The target, a bacterial mRNA interferase toxin of the RelE/StbE family (type II toxin-antitoxin system), poses a problem of mixed chemistry. Its largely helical site sets leucines among lysines, an arginine and a glutamate, with a strand alongside, so a binder has to cover greasy surface while accommodating the charges around it.

Target sequence: MKKKYIFSLTKNAEKQLADLEKDIRKRILKKLHFFQRQEDPLSSAKPLSHINAYRFRVGDYRIIVAKKDSNQLVILIVLKIGHRRDVYENFN

The starting binder is a nanobody of 116 residues: EVQLVESGGGLVQPGRSLTLSCAASGFPLNLIKMGWYRQAPGKQRELVAAIYNYSTKYADSVKGRFTISRDNAKNSIYLQMNSLRPEDTALYYCAASYYGPGPDYWGQGTQVTVSS

Modelled complex:
């Protein structure tokens, strides 16, 4: 049975998006839409094994997600969005 | 490109109800912030209701009377307007945002007139 995938932005990720230029925000959101439509969106992501997360790439930007699985739905919780040089700087 | 088309406006008597619809194309609603704004003659455009993810927000003047909802399968949002009053008379706009400080896209508007 094929599960449906959706992204869900945390308040932290929404704030990080809001701090980006409009063209970058649009590009990231359009790419998330593209990933969401794939049969297995996580095949396009790099697993980050030490923190049980996945990383999507959109140009110079990285999107860090956690997977929350249920019977018929997989929620990709967007934890962080940032430039590749900055996305791993926070020690939160 | 995001396109927004409102419908459902009209002339109604005070105390009656209307449902406004906004069909969006070019972007899925779960990845975009949506809302309803209105502008009465001679006044500034104001937020009526907003929806994203699982959160909603309402202007104080419409709380308890208006309900915003979303149908992701139809890529549409709705505004259920109950207990309409003459002061609700306005041009109602659907709006969409890429999570910036304000709306990035507007519909053309649908007129709601509440009069005896």
């Amino acid at each position: 049975m094929k599960k449906k995938y959706i992204f869900s932005l945390t308040k932290n990720a929404e704030k990080q998006l809001a701090d980006l230029e409009k063209d970058i925000r649009k590009r990231i959101l359009k790419k998330l839409h593209f990933f969401q439509r794939q049969e297995d969106p996580l095949s396009s992501a790099k697993p980050l094994s030490h923190i049980n997360a996945y990383r999507f790439r959109v140009g110079d930007y990285r999107i860090i997600v956690a997977k929350k699985d249920s019977n018929q739905l997989v929620i990709l919780i967007v934890l962080k969005i940032g430039h590749r040089r900055d996305v791993y700087e926070n020690f939160n | 490109e995001v396109q927004l088309v409102e419908s459902g406006g009209g002339l109604v008597q005070p105390g009656r109800s209307l449902t406004l619809s906004c069909a969006a194309s070019g972007f899925p609603l779960n990845l975009i912030k949506m809302g309803w704004y209105r502008q009465a003659p001679g006044k500034q455009r104001e937020l009526v209701a907003a929806i994203y993810n699982y959160s909603t927000k309402y202007a104080d003047s419409v709380k308890g009377r208006f309900t915003i909802s979303r149908d992701n399968a139809k890529n549409s949002i709705y505004l259920q307007m109950n207990s309409l009053r003459p002061e609700d008379t306005a041009l109602y706009y659907c709006a969409a945002s890429y999570y910036g400080p304000g709306p990035d896209y507007w519909g053309q508007g649908t007129q709601v007139t509440v009069s005896s």

All structures and outcomes here are computed predictions, untested by experiment. Numbering runs sequentially along each chain and follows no antibody scheme.

At the start, the binder's CDR1 lays F27, P28 and L31 against the target helix spanning L29 to H33. In CDR2, N53 hydrogen bonds to target E14 and the backbone of L9. From CDR3, Y98 rests on target K26 and L29, Y99 on E14, L17 and L29, and D104 pairs with K22.

The first candidate changes D to W at position 104, in CDR3, and there is reason to expect that this makes binding much weaker. The aspartate lies against target K22 and forms a salt bridge with it, which a bulky, neutral indole cannot do. The mutant cannot be placed on the target with confidence, so whether lost charge or added bulk matters more is unresolved. The starting design remains the running best.

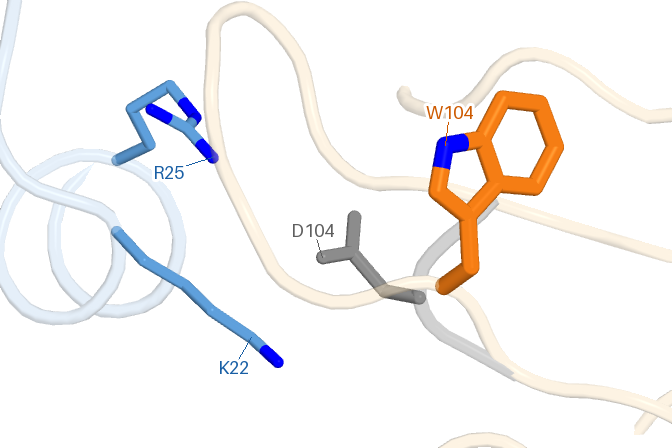
D to W at position 104, laid onto the earlier design's pose, with the old side chain in gray, the new one in orange and target K22 and R25 in blue. Each close-up shows one of several predicted models, with close polar atoms joined by dashes; the text follows the consensus of the predictions, so the two can differ.

Here is the call for L to I at position 29, in the binder's CDR1: predicted binding is up. Neither side chain keeps a steady hold on the target. Elsewhere, binder F27 gains contact with target H33, while binder Y99 loses target L29. The effect is presumably indirect, perhaps because the β-branched isoleucine adjusts how the loop sits. This candidate becomes the running best.

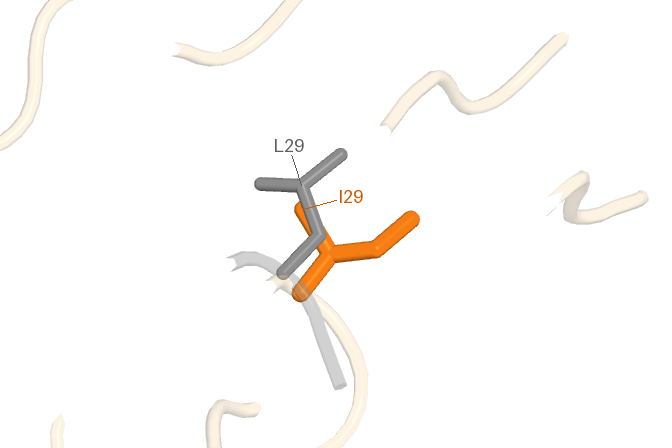
L to I at binder position 29, with no target residue near enough to be drawn.

For Y to D at position 98, in CDR3, the likely effect in the model is weaker binding. The backbone hydrogen bond to target R25 and the contact with K26 survive, but the short carboxylate does not reach target L29, and binder F27 loses target K30. Binder N53 gains a hydrogen bond to target E14, and binder Y99 picks up A18 and L29, apparently too little to repay the lost packing. The mutation is dropped.

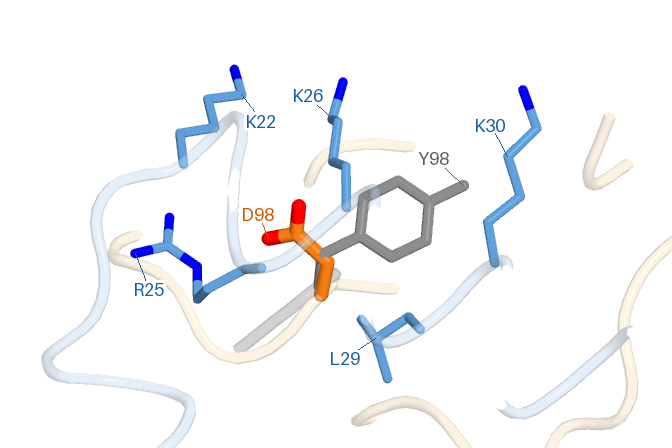
Y to D at position 98, beside target K22, R25, K26, L29 and K30.

With Y to T at position 52, in CDR2, predicted binding improves. The tyrosine only grazes target E14, whereas threonine sits against it and forms a hydrogen bond. Both residues carry a hydroxyl, so the difference is probably one of reach: the short side chain holds its donor where the glutamate can use it. T52 joins I29 in the running best.

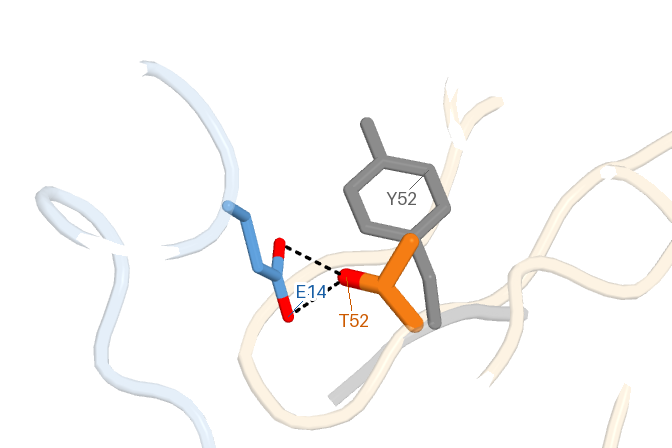
Y to T at position 52, beside target E14.

Put simply, Y to F at position 99, in CDR3, is predicted to leave the binder sticking about as tightly as before. Phenylalanine covers the same target residues as tyrosine, now L9, E14, L17 and L29, which suggests that the hydroxyl adds little. Binder N30 loses its hydrogen bond to target Q36 at no evident net cost. The running best keeps Y99.

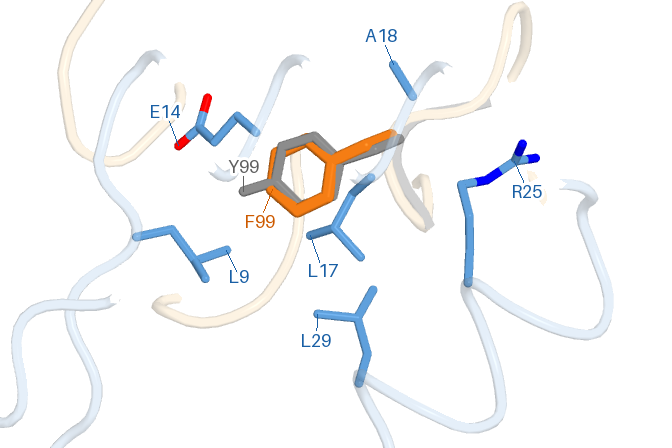
Y to F at position 99, among target L9, E14, L17 and L29.

According to the prediction, Y to I at position 99 makes the binder worse at holding the target. Isoleucine still meets target L9, E14, L17 and L29, and even adds a backbone hydrogen bond to R25, so the contacts alone do not explain the loss. A broad, flat ring may fill this hydrophobic patch better than a smaller branched chain. The tyrosine stays.

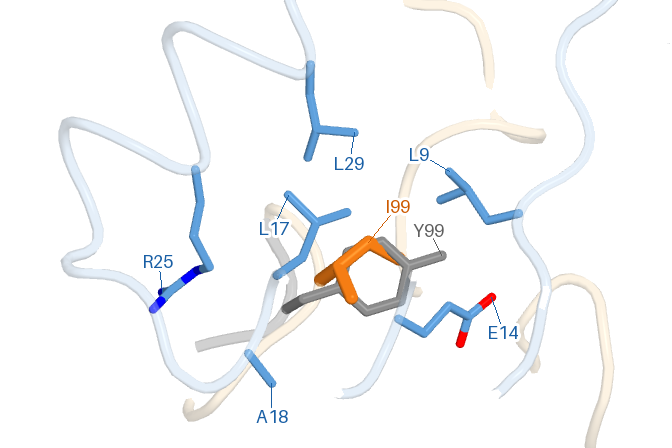
Y to I at position 99, among target L9, E14, L17, R25 and L29.

There is reason to expect that Y to V at position 98 makes binding much weaker. Valine merely brushes target L29, giving up both K26 and the backbone hydrogen bond to R25. Binder Y99 takes over those interactions but leaves target L9, while binder F27 and T52 stop packing against target K30 and E14, respectively. Branching next to the backbone may shift CDR3 and unsettle the wider interface. The running best is unchanged.

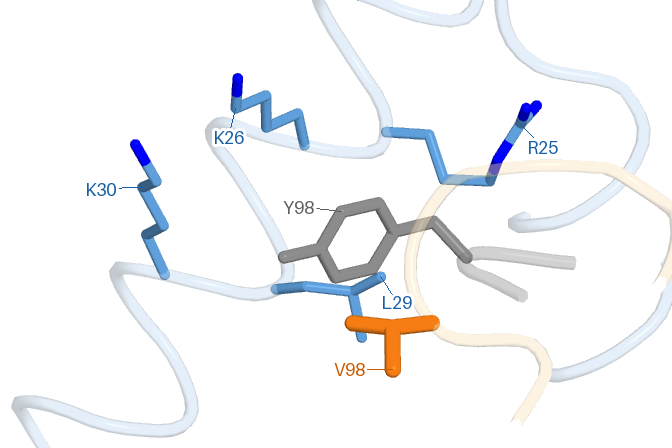
Y to V at position 98, beside target R25, K26, L29 and K30.

Here is the call for Y to L at position 54, in CDR2: predicted binding is essentially flat. Tyrosine lies against target L9 and T10, where the strand runs into a loop, and leucine retains only T10. The ring's contact with L9 therefore seems to be worth little. The mutation is not carried forward.

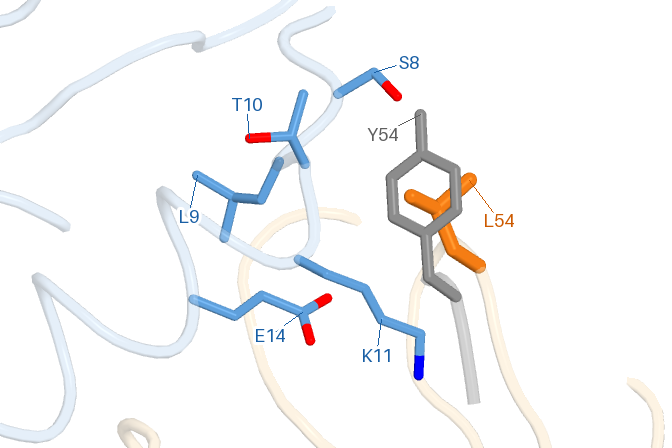
Y to L at position 54, beside target S8, L9, T10, K11 and E14.

For Y to T at position 54, the likely effect in the model is stronger binding. Threonine also gives up target L9 and keeps T10, but it settles against K11 and E14 and hydrogen bonds to E14 through both backbone and side chain. Since leucine brings no gain, the benefit probably comes from these new interactions more than from removing the ring. The running best now carries I29, T52 and T54.

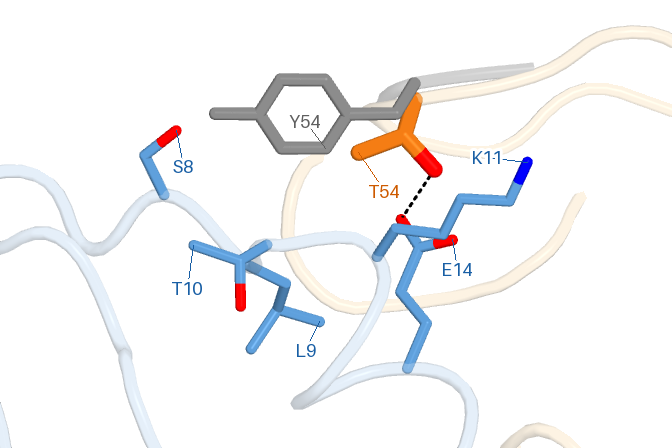
Y to T at position 54, beside target S8, L9, T10, K11 and E14.

With G to T at position 102, in CDR3, predicted binding holds steady. Neither residue makes a lasting contact with the target. The loop seems to have room for a side chain here, but threonine finds no partner, and the running best keeps its glycine.

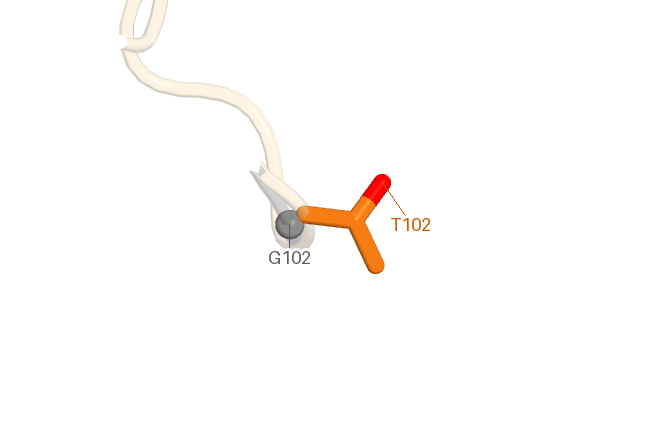
G to T at position 102, with no target residue near enough to be drawn.

Put simply, G to E at position 100, in CDR3, is expected to make the binder stick less tightly. Glycine only skims target R25, while glutamate forms a salt bridge with it and lies against K22. Those contacts look favorable and do not account for the result. Exposed salt bridges often earn little, and the loop may depend on glycine's small size or backbone freedom. The mutation is set aside.

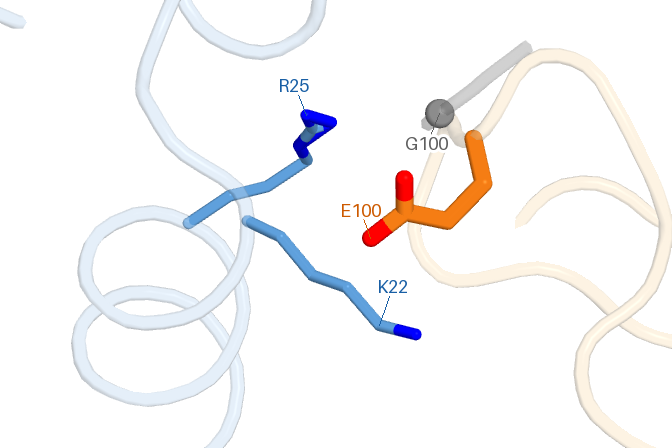
G to E at position 100, beside target K22 and R25.

According to the prediction, Y to S at position 98 leaves the binder about as good at holding the target. Serine loses the ring's packing against target K26 and L29, but keeps the backbone hydrogen bond to R25 and adds one from its side chain. Binder D104 also gains packing and a salt bridge with target K26. Polar interactions plausibly make up for the missing ring. Y98 stays in the running best.

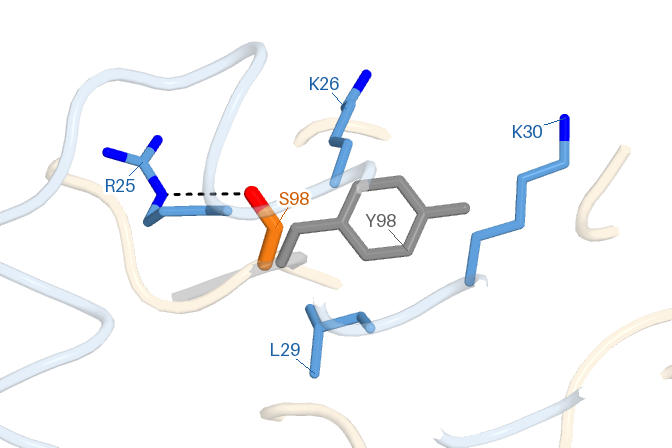
Y to S at position 98, beside target R25, K26, L29 and K30.

There is reason to expect that Y to S at position 99 makes binding much weaker. The residue abandons target L9, E14 and L17 for K26 and a backbone hydrogen bond to R25, and binder Y98 loses its own bond to that arginine. In CDR1, F27 and L31 lose target K30 and H33, respectively, although binder I32 gains target L29. A small polar group apparently cannot anchor the loop on the leucine patch. The candidate is discarded.

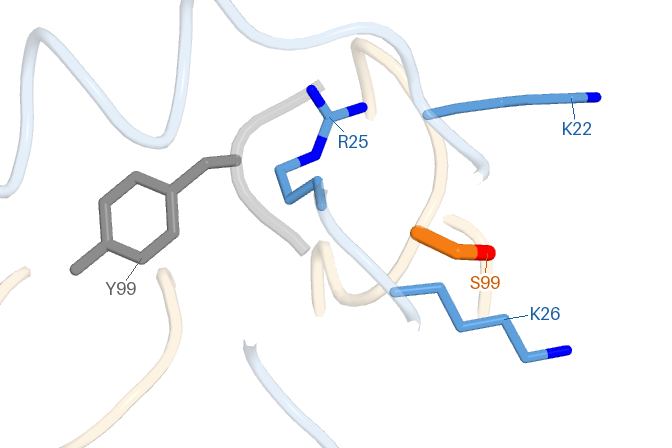
Y to S at position 99, with the old binder laid onto the new pose, beside target K22, R25 and K26.

Here is the call for Y to W at position 98: predicted binding is about flat. Tryptophan preserves the backbone hydrogen bond to target R25 and the packing against K26 and L29, and extends to K30. Binder Y99 also gains target L29. The larger ring fits, but extra contact with a flexible lysine may be worth little. The running best retains tyrosine.

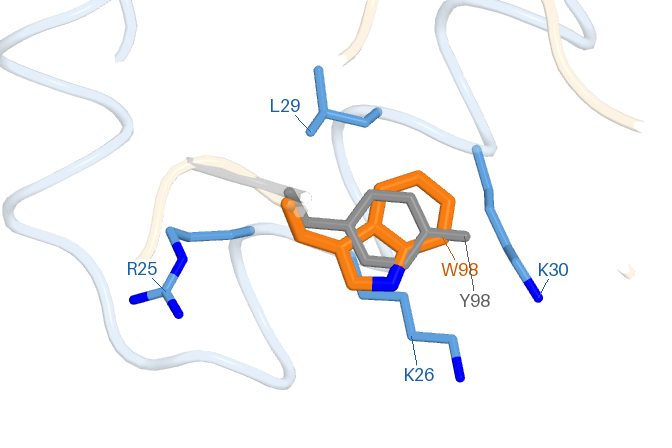
Y to W at position 98, beside target R25, K26, L29 and K30.

For G to Y at position 100, the likely effect in the model is weaker binding. A glancing contact with target R25 becomes a backbone hydrogen bond, but the neighboring binder Y99 trades target L17 for L29. Taken with the glutamate result, this suggests that a sizable side chain here disturbs the loop more than its new contacts repay. G100 stays.

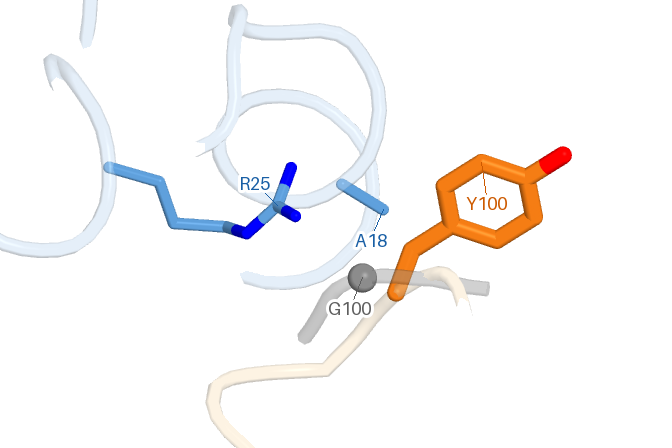
G to Y at position 100, beside target A18 and R25.

With F to V at position 27, in CDR1, predicted binding weakens. Phenylalanine spans target L29, K30 and H33, whereas valine hardly reaches H33 and misses the others. Being hydrophobic is apparently not enough without the size to lie across a turn of the helix. The running best keeps F27.

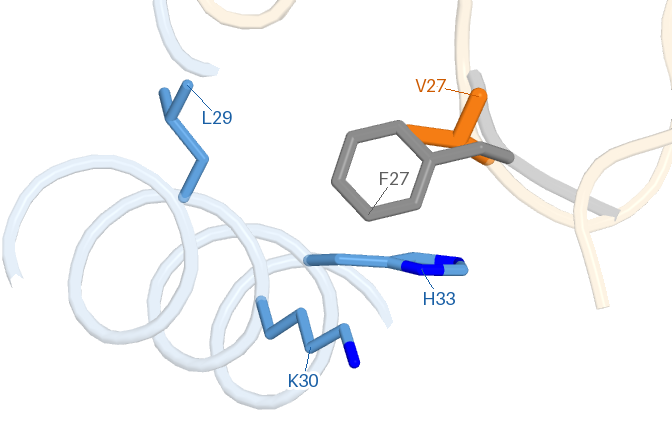
F to V at position 27, beside target L29, K30 and H33.

Put simply, Y to D at position 98, now made alongside T52 and T54, is predicted to leave the binder sticking much as before. Aspartate loses target K26 and L29, but keeps the backbone hydrogen bond to R25, lies against that arginine and forms a salt bridge with it. Binder F27 loses target K30, and binder D104 its salt bridge to target K22. The pairing with R25, absent when this mutation fares worse in the earlier background, may offset the losses. The running best is unchanged.

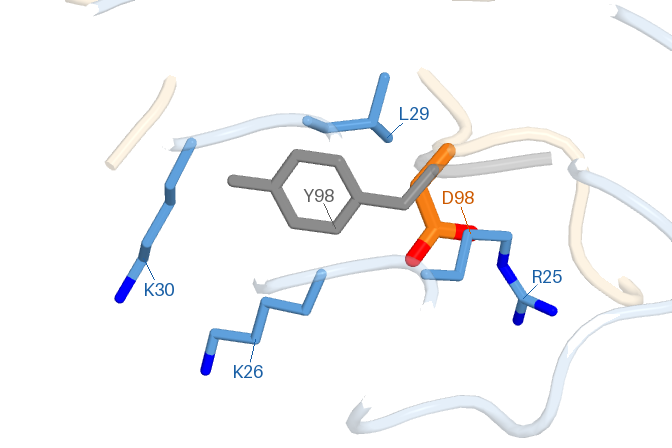
Y to D at position 98, beside target R25, K26, L29 and K30.

The best design overall combines L to I at position 29, Y to T at position 52 and Y to T at position 54. It is predicted to bind far better than the start, with a confidently modelled interface.

Final sequence: EVQLVESGGGLVQPGRSLTLSCAASGFPINLIKMGWYRQAPGKQRELVAAITNTSTKYADSVKGRFTISRDNAKNSIYLQMNSLRPEDTALYYCAASYYGPGPDYWGQGTQVTVSS

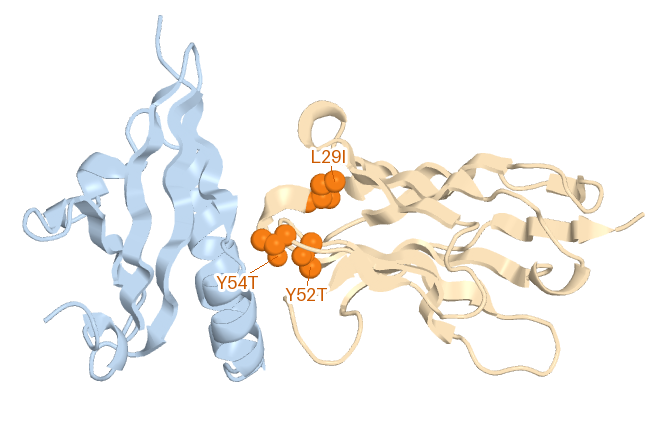
The whole final complex, with the target in pale blue, the binder in pale orange and the side chains that differ from the start as orange spheres.

The predictions favor a binder that meets target E14 with short hydrogen bond donors and covers the target's leucines with aromatic rings. In CDR2, that means threonine at positions 52 and 54, flanking N53 and its bond to the target's strand. In CDR1, it means phenylalanine at position 27 across target L29, K30 and H33, with isoleucine at binder position 29 in what appears to be a supporting role.

In CDR3, they favor tyrosine or phenylalanine at position 99 against target L9 and L17, glycine at 100, and aspartate at 104 near target K22, though tryptophan is the only alternative tried there. Position 98 is more permissive, apparently so long as its backbone still bonds to target R25 and its side chain either supplies a ring or engages that arginine. The changes to avoid are valine at 27 or 98, loss of the ring at 99, sizable side chains at 100 and tryptophan at 104. Even on this basic surface, an added acidic residue is no guarantee of better predicted binding.